The target is PurS, a subunit of bacterial phosphoribosylformylglycinamidine synthase.

Target sequence: MIVAVNVHLKKGVLDPQGKAVHHALETLGFKDVDGVRVGKQILLDINTDDKEKAIEIAKKAADELLANPVIENYEIEVK

Starting minibinder sequence: QSVAERMKEKIEERGGTFELEPNGNFSGSVVRKDGSLVFVAASNYPPYLLYAALLIDPNGKMVSFRDFTVPKSEKDRADEILKKIALQ

This is the structural model for those sequences.
């Protein structure tokens, strides 16, 4: 079963990936783009048929490893 | 004119760009010797420093998009790494 962990910076944290991309877009003439935020989707291939168990495993992985709670939020999405 | 050629002209007209904010955030851009383009940025969010680099090849394609987060104690090393990426 494929479960996505979508990780992104908290709203109050300046996103340097977003700033770099935004600067590149402005340089290309994309003047109507007012900001860019970049996150990562971490796809977990979890060996279970139980959707609730898969979500629990993904959440534990996110809490323990995949997201830094000081600077990041995450959402879980079953694919 | 290709995407890379347009970007290169704008960066070269300015001699590269660099901006440092009072809070320690910074960003910059440079044309490498091989004609590739680098856009860098840093976010100072204690106890962390968040760094990013976007590398665009001479044909205008994004070929590397790197980020790294380090504790504030690693600032000098992290700045050195970013500088090496930008100045290759």
């Amino acid at each position: 079963m494929i479960v996505a962990v979508n990780v992104h910076l908290k709203k109050g944290v300046l996103d340097p990936q977003g700033k770099a991309v935004h600067h590149a877009l402005e340089t290309l003439g994309f003047k109507d783009v007012d900001g860019v935020r970049v996150g990562k989707q971490i796809l977990l291939d979890i060996n279970t048929d139980d959707k609730e168990k898969a979500i629990e495993i993904a959440k534990k992985a996110a809490d323990e490893l995949l997201a830094n709670p000081v600077i990041e939020n995450y959402e879980i999405e079953v694919k | 004119q290709s995407v890379a050629e347009r970007m290169k002209e704008k960066i070269e007209e300015r001699g590269g760009t660099f901006e440092l904010e009072p809070n320690g955030n910074f960003s910059g851009s440079v044309v490498r010797k091989d004609g590739s383009l680098v856009f860098v940025a840093a976010s100072n969010y204690p106890p962390y420093l968040l760094y990013a680099a976007l590398l665009i090849d001479p044909n205008g394609k994004m070929v590397s998009f790197r980020d790294f987060t380090v504790p504030k104690s690693e600032k000098d090393r992290a700045d050195e790494i970013l500088k090496k990426i930008a100045l290759q």

All structures and outcomes described here are model predictions, not experimental measurements.

The first design makes two edits to the binder, F39->Y and A52->F. F39 lies against the target's helical residues A20, H23 and A24, while A52 meets its P16 and Q17. Predicted affinity falls sharply, and the binder can no longer be placed with confidence. Both edits add bulk against the same helix, so crowding is plausible, though either could be responsible. The starting sequence remains the incumbent, the best design so far.

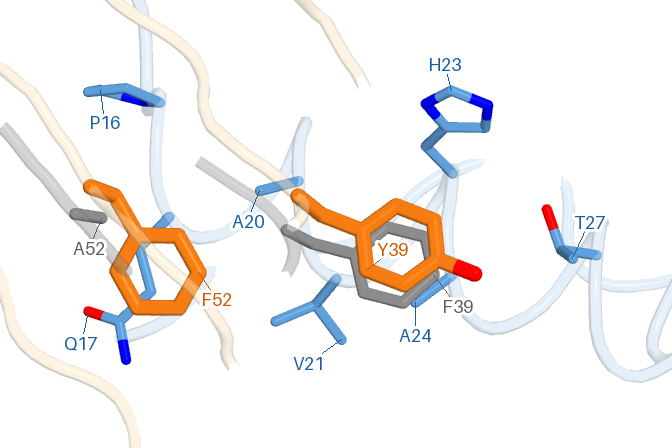
F39->Y and A52->F near target P16, Q17, A20, H23 and A24, with old side chains in gray, new ones in orange and target residues in blue. The close-ups each come from a single predicted structure, whose polar contacts are dashed; the discussion ignores those that don't recur across predictions.

Next come Y45->V and K72->E. The binder's Y45 rests on target V13 and I71, while K72, on its second helix, has no steady partner on the target. Computed binding goes up, making this the incumbent. Valine keeps both hydrophobic contacts. Elsewhere, binder E21 loses a salt bridge to target K19, N25 leaves target L14, and Y48 loses a hydrogen bond to target N68, so the contacts do not explain the gain.

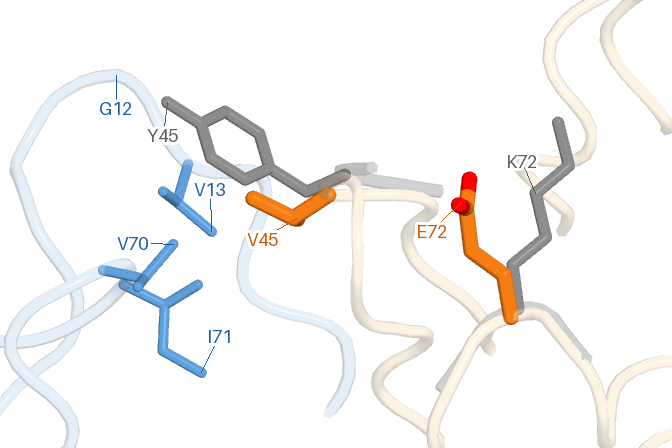
Y45->V and K72->E, with target G12, V13, V70 and I71.

I56->L changes a residue on the binder's fourth strand that only grazes target A24. The edit is predicted to strengthen binding and is carried forward. Leucine brushes both A24 and L28 of the target, so its different branching may suit this nonpolar patch better.

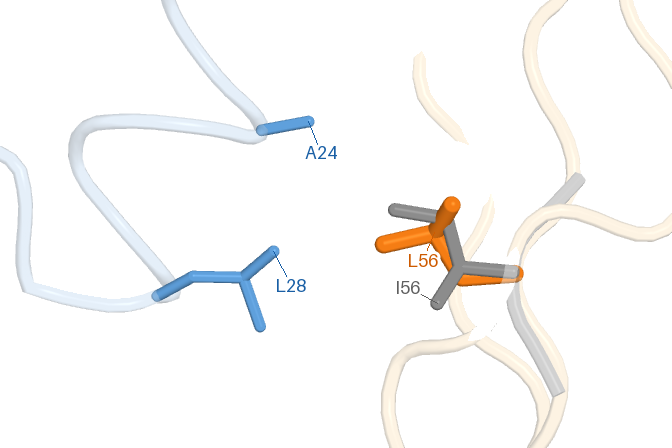
I56->L beside target A24 and L28.

The fourth design pairs F39->Y with L50->V. In the incumbent, F39 covers target A20, H23, A24 and T27, and L50 sits among target L9, P16 and I71. The pair is computed to be strongly unfavorable, and no reliable complex emerges. Tyrosine's extra hydroxyl is a suspect, since it also featured in the first design, but it has not been tested alone.

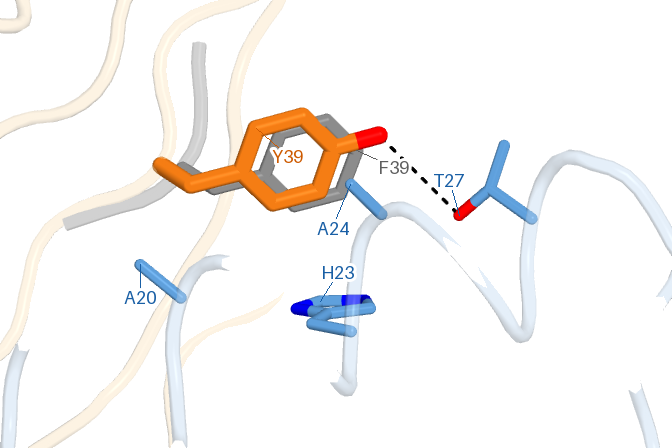
F39->Y against target A20, H23, A24 and T27.

V45->Y restores the original residue facing target V13 and I71, while L49->A trims a fourth-strand side chain with no lasting target contact. Predicted affinity rises, and both edits join the incumbent. Tyrosine touches the same partners as valine. Binder Y48 gains contact with target N68, while S27 and A41 draw away from target K19. The larger ring may cover its patch better, or alanine may let neighboring Y48 settle, but the effects cannot be separated.

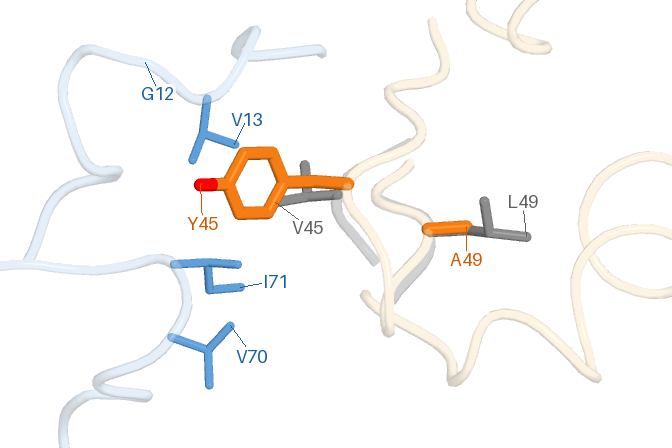
V45->Y and L49->A, with target G12, V13, V70 and I71.

The next design combines A52->Y, facing target P16 and Q17, with L56->V, at the fringe of target A24 and L28. Computed binding goes down steeply. With no dependable placement, there are no new contacts to read. Tyrosine may not fit where alanine's methyl group sat, although shortening position 56 could also contribute.

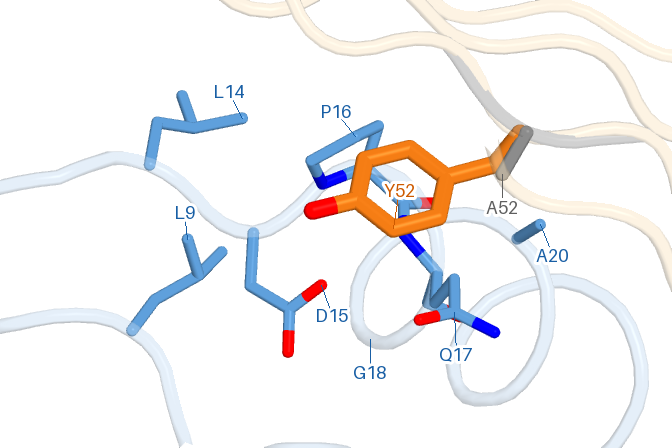
A52->Y overlaid on the incumbent's pose, near target L14, P16, Q17 and A20.

Y45->S and Y48->D replace two binder tyrosines, the first lying on target V13 and I71, the second on target N68 and V70. Together they are predicted to weaken binding greatly. Serine scarcely reaches its partners and aspartate makes no steady contact. New contacts with target L14 and K19 do not compensate, suggesting that these largely hydrophobic loop residues need more cover than small polar side chains provide.

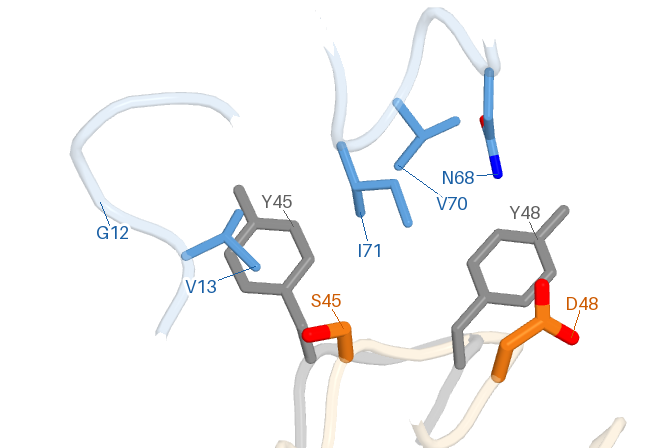
Y45->S and Y48->D beside target V13, N68, V70 and I71.

L37->H alters a third-strand residue in glancing contact with target T27. Predicted affinity is essentially unchanged, and the incumbent stays. Histidine touches that threonine just as lightly, probably too lightly for the added polarity to matter.

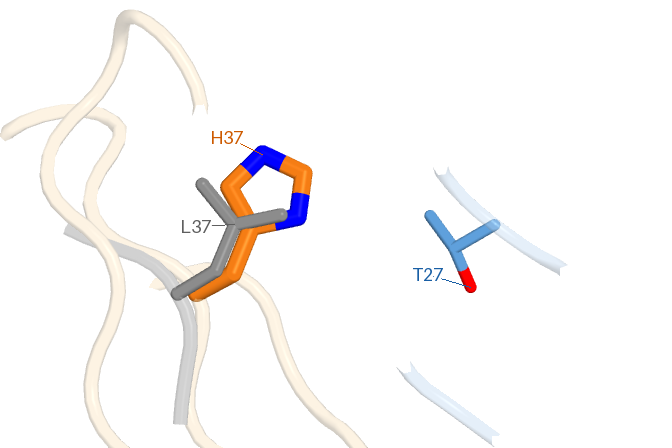
L37->H next to target T27.

On the binder's fifth strand, D67->L replaces an aspartate that lies against target Q17. This edit is computed to be highly unfavorable. Leucine still meets Q17, and binder S27 gains target K19, but L50 loses target I71. The glutamine's amide may prefer a polar neighbor: aspartate can hydrogen bond to it, as in the starting complex, whereas leucine's side chain cannot.

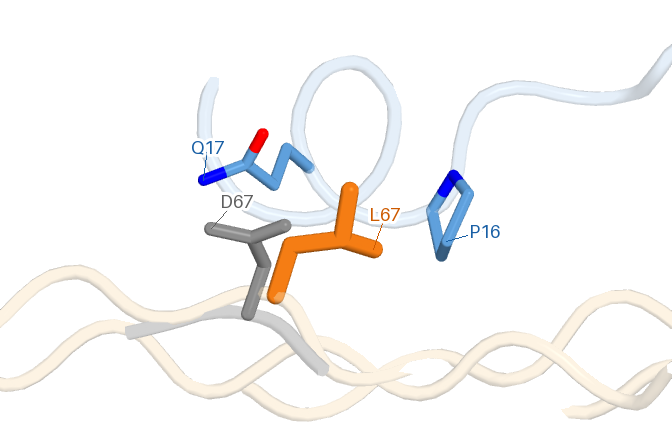
D67->L near target P16 and Q17.

F39->I and A42->K both sit on the third strand, where F39 spans target A20, H23, A24 and T27, and A42 skims target L14 and P16. Predicted affinity falls a long way. Isoleucine no longer reaches T27, lysine only brushes P16, and binder L50 again loses target I71. The cost could come from giving up a broad aromatic face, from adding a long charged side chain, or from both.

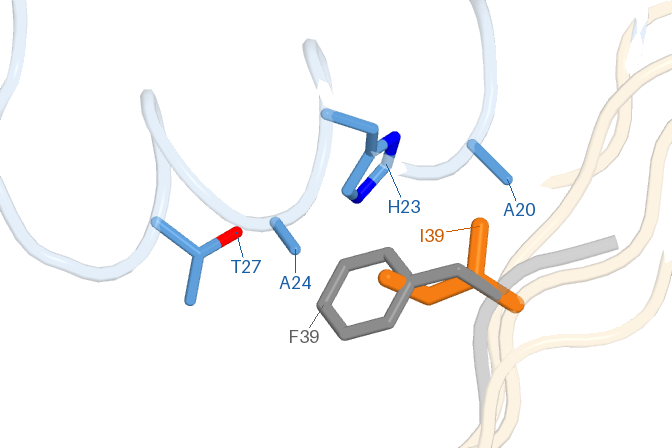
F39->I against target A20, H23, A24 and T27.

N25->L and G60->L put leucines at a strand position that grazes target L14 and a loop position that grazes target L28. Computed binding goes down sharply. Yet L25 now engages target L14, P16 and K19, L60 settles on target L28, and binder E21 regains its salt bridge. Meanwhile, S43 loses target P16 and L50 loses target I71. Gains at the rim may disturb the central fit, or the loop may need glycine's flexibility.

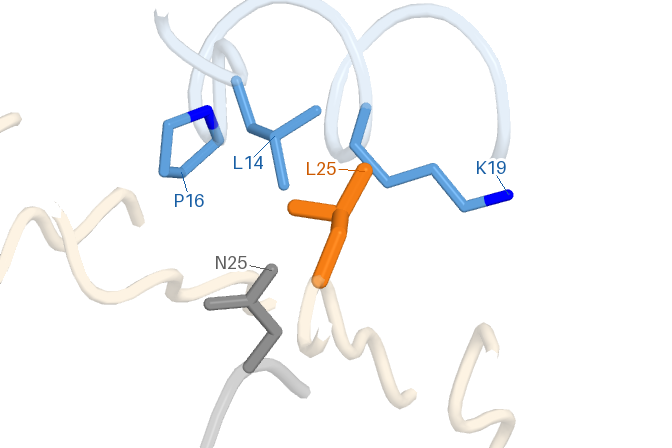
N25->L beside target L14, P16 and K19.

Another design couples A52->F, opposite target P16 and Q17, with F65->S, which removes a ring touching target Q17, V21 and V38. The combination is predicted to weaken binding severely. F52 is accommodated this time and also reaches target A20, but S65 has no steady contact. Binder L54 loses target A20, and D67 loses target Q17. The new ring apparently displaces its neighbors without making up for the missing one.

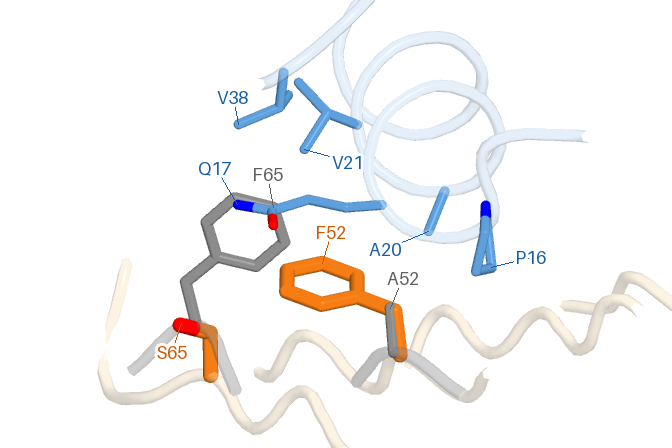
A52->F and F65->S with target P16, Q17, A20, V21 and V38.

S27->Q and Y51->W enlarge two strand residues that lightly touch target K19 and P16, respectively. Predicted affinity falls. Neither larger side chain makes a firmer contact, and binder L50 slips off target I71, so the added bulk may shift the fit for nothing in return.

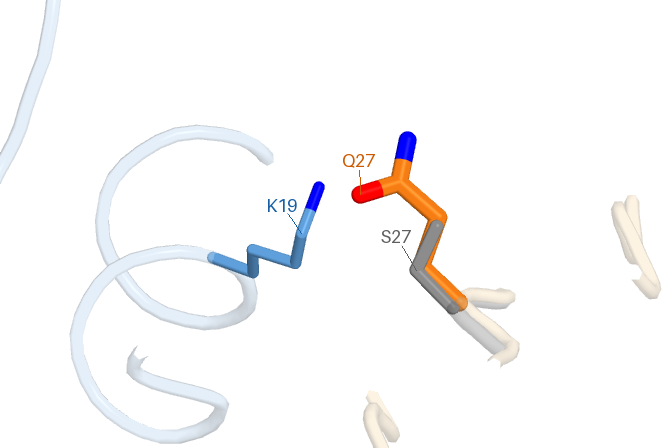
S27->Q near target K19.

L50->V is now paired with V63->T. L50 bridges target L9, P16 and I71, while V63, on the fifth strand, has no regular target partner. The design is computed to be very unfavorable. V50 retains only P16, though binder S27 and A41 pick up target K19. Valine seems too short to span the hydrophobic cluster, but an effect of the threonine cannot be excluded.

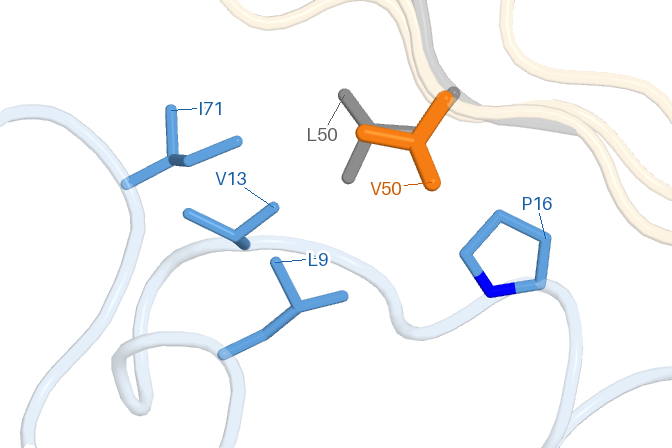
L50->V among target L9, V13, P16 and I71.

The next edits are S43->W and Y48->I. S43 nestles against target L14 and P16 and hydrogen bonds to the L14 backbone, while Y48 covers target N68 and V70. Computed binding goes down by a wide margin, and the binder's position becomes uncertain. Tryptophan removes the bonding hydroxyl and probably crowds a close approach, while isoleucine may cover the loop less well.

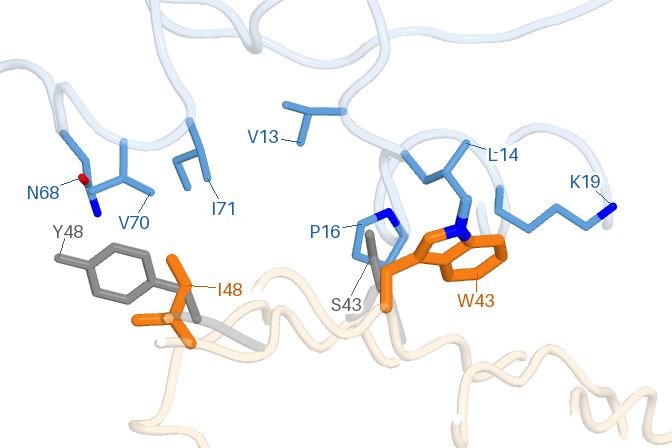
S43->W and Y48->I near target L14, P16, N68 and V70.

F39->D puts a charge in place of the ring over target A20, H23, A24 and T27, and D67->N removes one beside target Q17. Predicted affinity falls steeply. Both new residues form hydrogen bonds, D39 to target H23 and N67 to target Q17. However, position 39 loses target A24 and T27, and L50 loses target I71. The polar bonds seem a poor trade for nonpolar coverage.

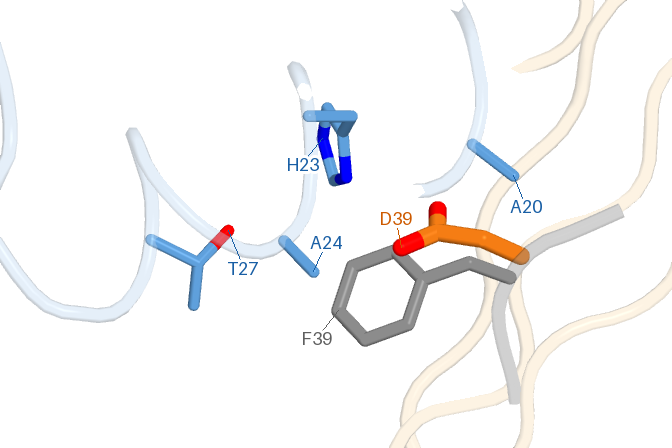
F39->D against target A20, H23, A24 and T27.

F65->V, made alone, shrinks the side chain that reaches target Q17, V21 and V38. It is predicted to weaken binding. Valine keeps only Q17, and although binder S27 gains target K19, the result suggests that the ring's reach to the two target valines matters.

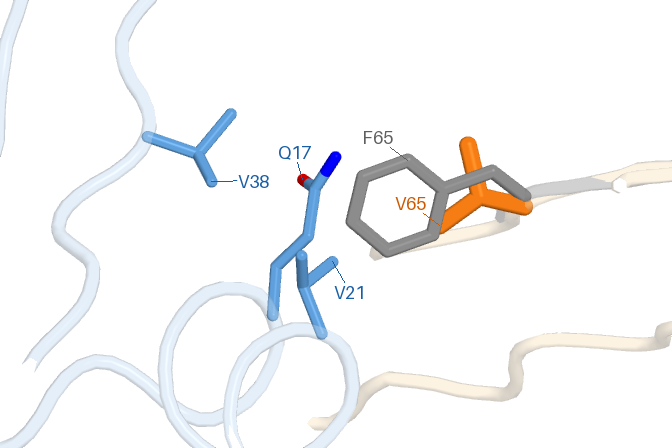
F65->V beside target Q17, V21 and V38.

F39->N and A52->N introduce amides where F39 meets target A20, H23, A24 and T27 and A52 meets target P16 and Q17. The pair is computed to be strongly unfavorable, with no trustworthy bound arrangement. Burying polar groups against mostly nonpolar surface is a likely cost, though neither edit is isolated.

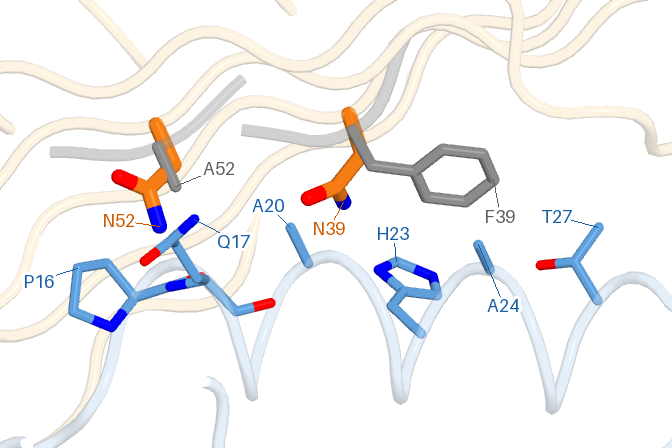
F39->N and A52->N overlaid on the incumbent's pose, with target P16, Q17, A20, H23, A24 and T27.

The best design overall is the fifth, which differs from the start by L49->A, I56->L and K72->E. Its predicted affinity is far higher than the starting binder's, and its interface is modelled with confidence.

Final sequence: QSVAERMKEKIEERGGTFELEPNGNFSGSVVRKDGSLVFVAASNYPPYALYAALLLDPNGKMVSFRDFTVPESEKDRADEILKKIALQ

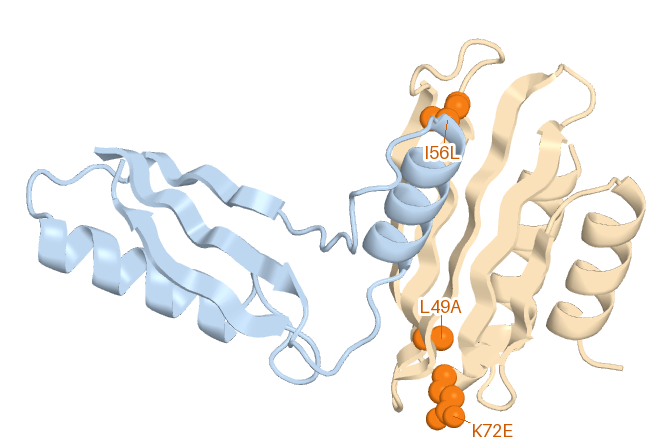
The final complex, with the target in pale blue, the binder in pale orange and the side chains that differ from the start as orange spheres.

Against PurS, the predictions favor a binder sheet that lays mostly hydrophobic side chains across the target's helix and nearby loops. They favor phenylalanine at 39, over target A20, H23, A24 and T27, and at 65, reaching target V21 and V38. Leucine at 50 spans target L9, P16 and I71, and L54, never varied, covers target A20 and V21. Tyrosines at 45 and 48 cover the loops, though valine keeps the same partners at 45. Near target L14, P16 and Q17, the preferred residues are small or polar: a hydrogen-bonding serine at 43, alanine at 52 and aspartate at 67. At the edge, leucine is favored over isoleucine at 56.

The predictions argue against leucine at 67 and shrinking 65. With less certainty, because those edits came in pairs, they also disfavor bulk at 43 or 52, polar or smaller residues at 39, a shorter side chain at 50, and small polar residues at 45 and 48. Extra contacts at the rim, such as those with target K19, do not rescue computed binding when the central ones are lost.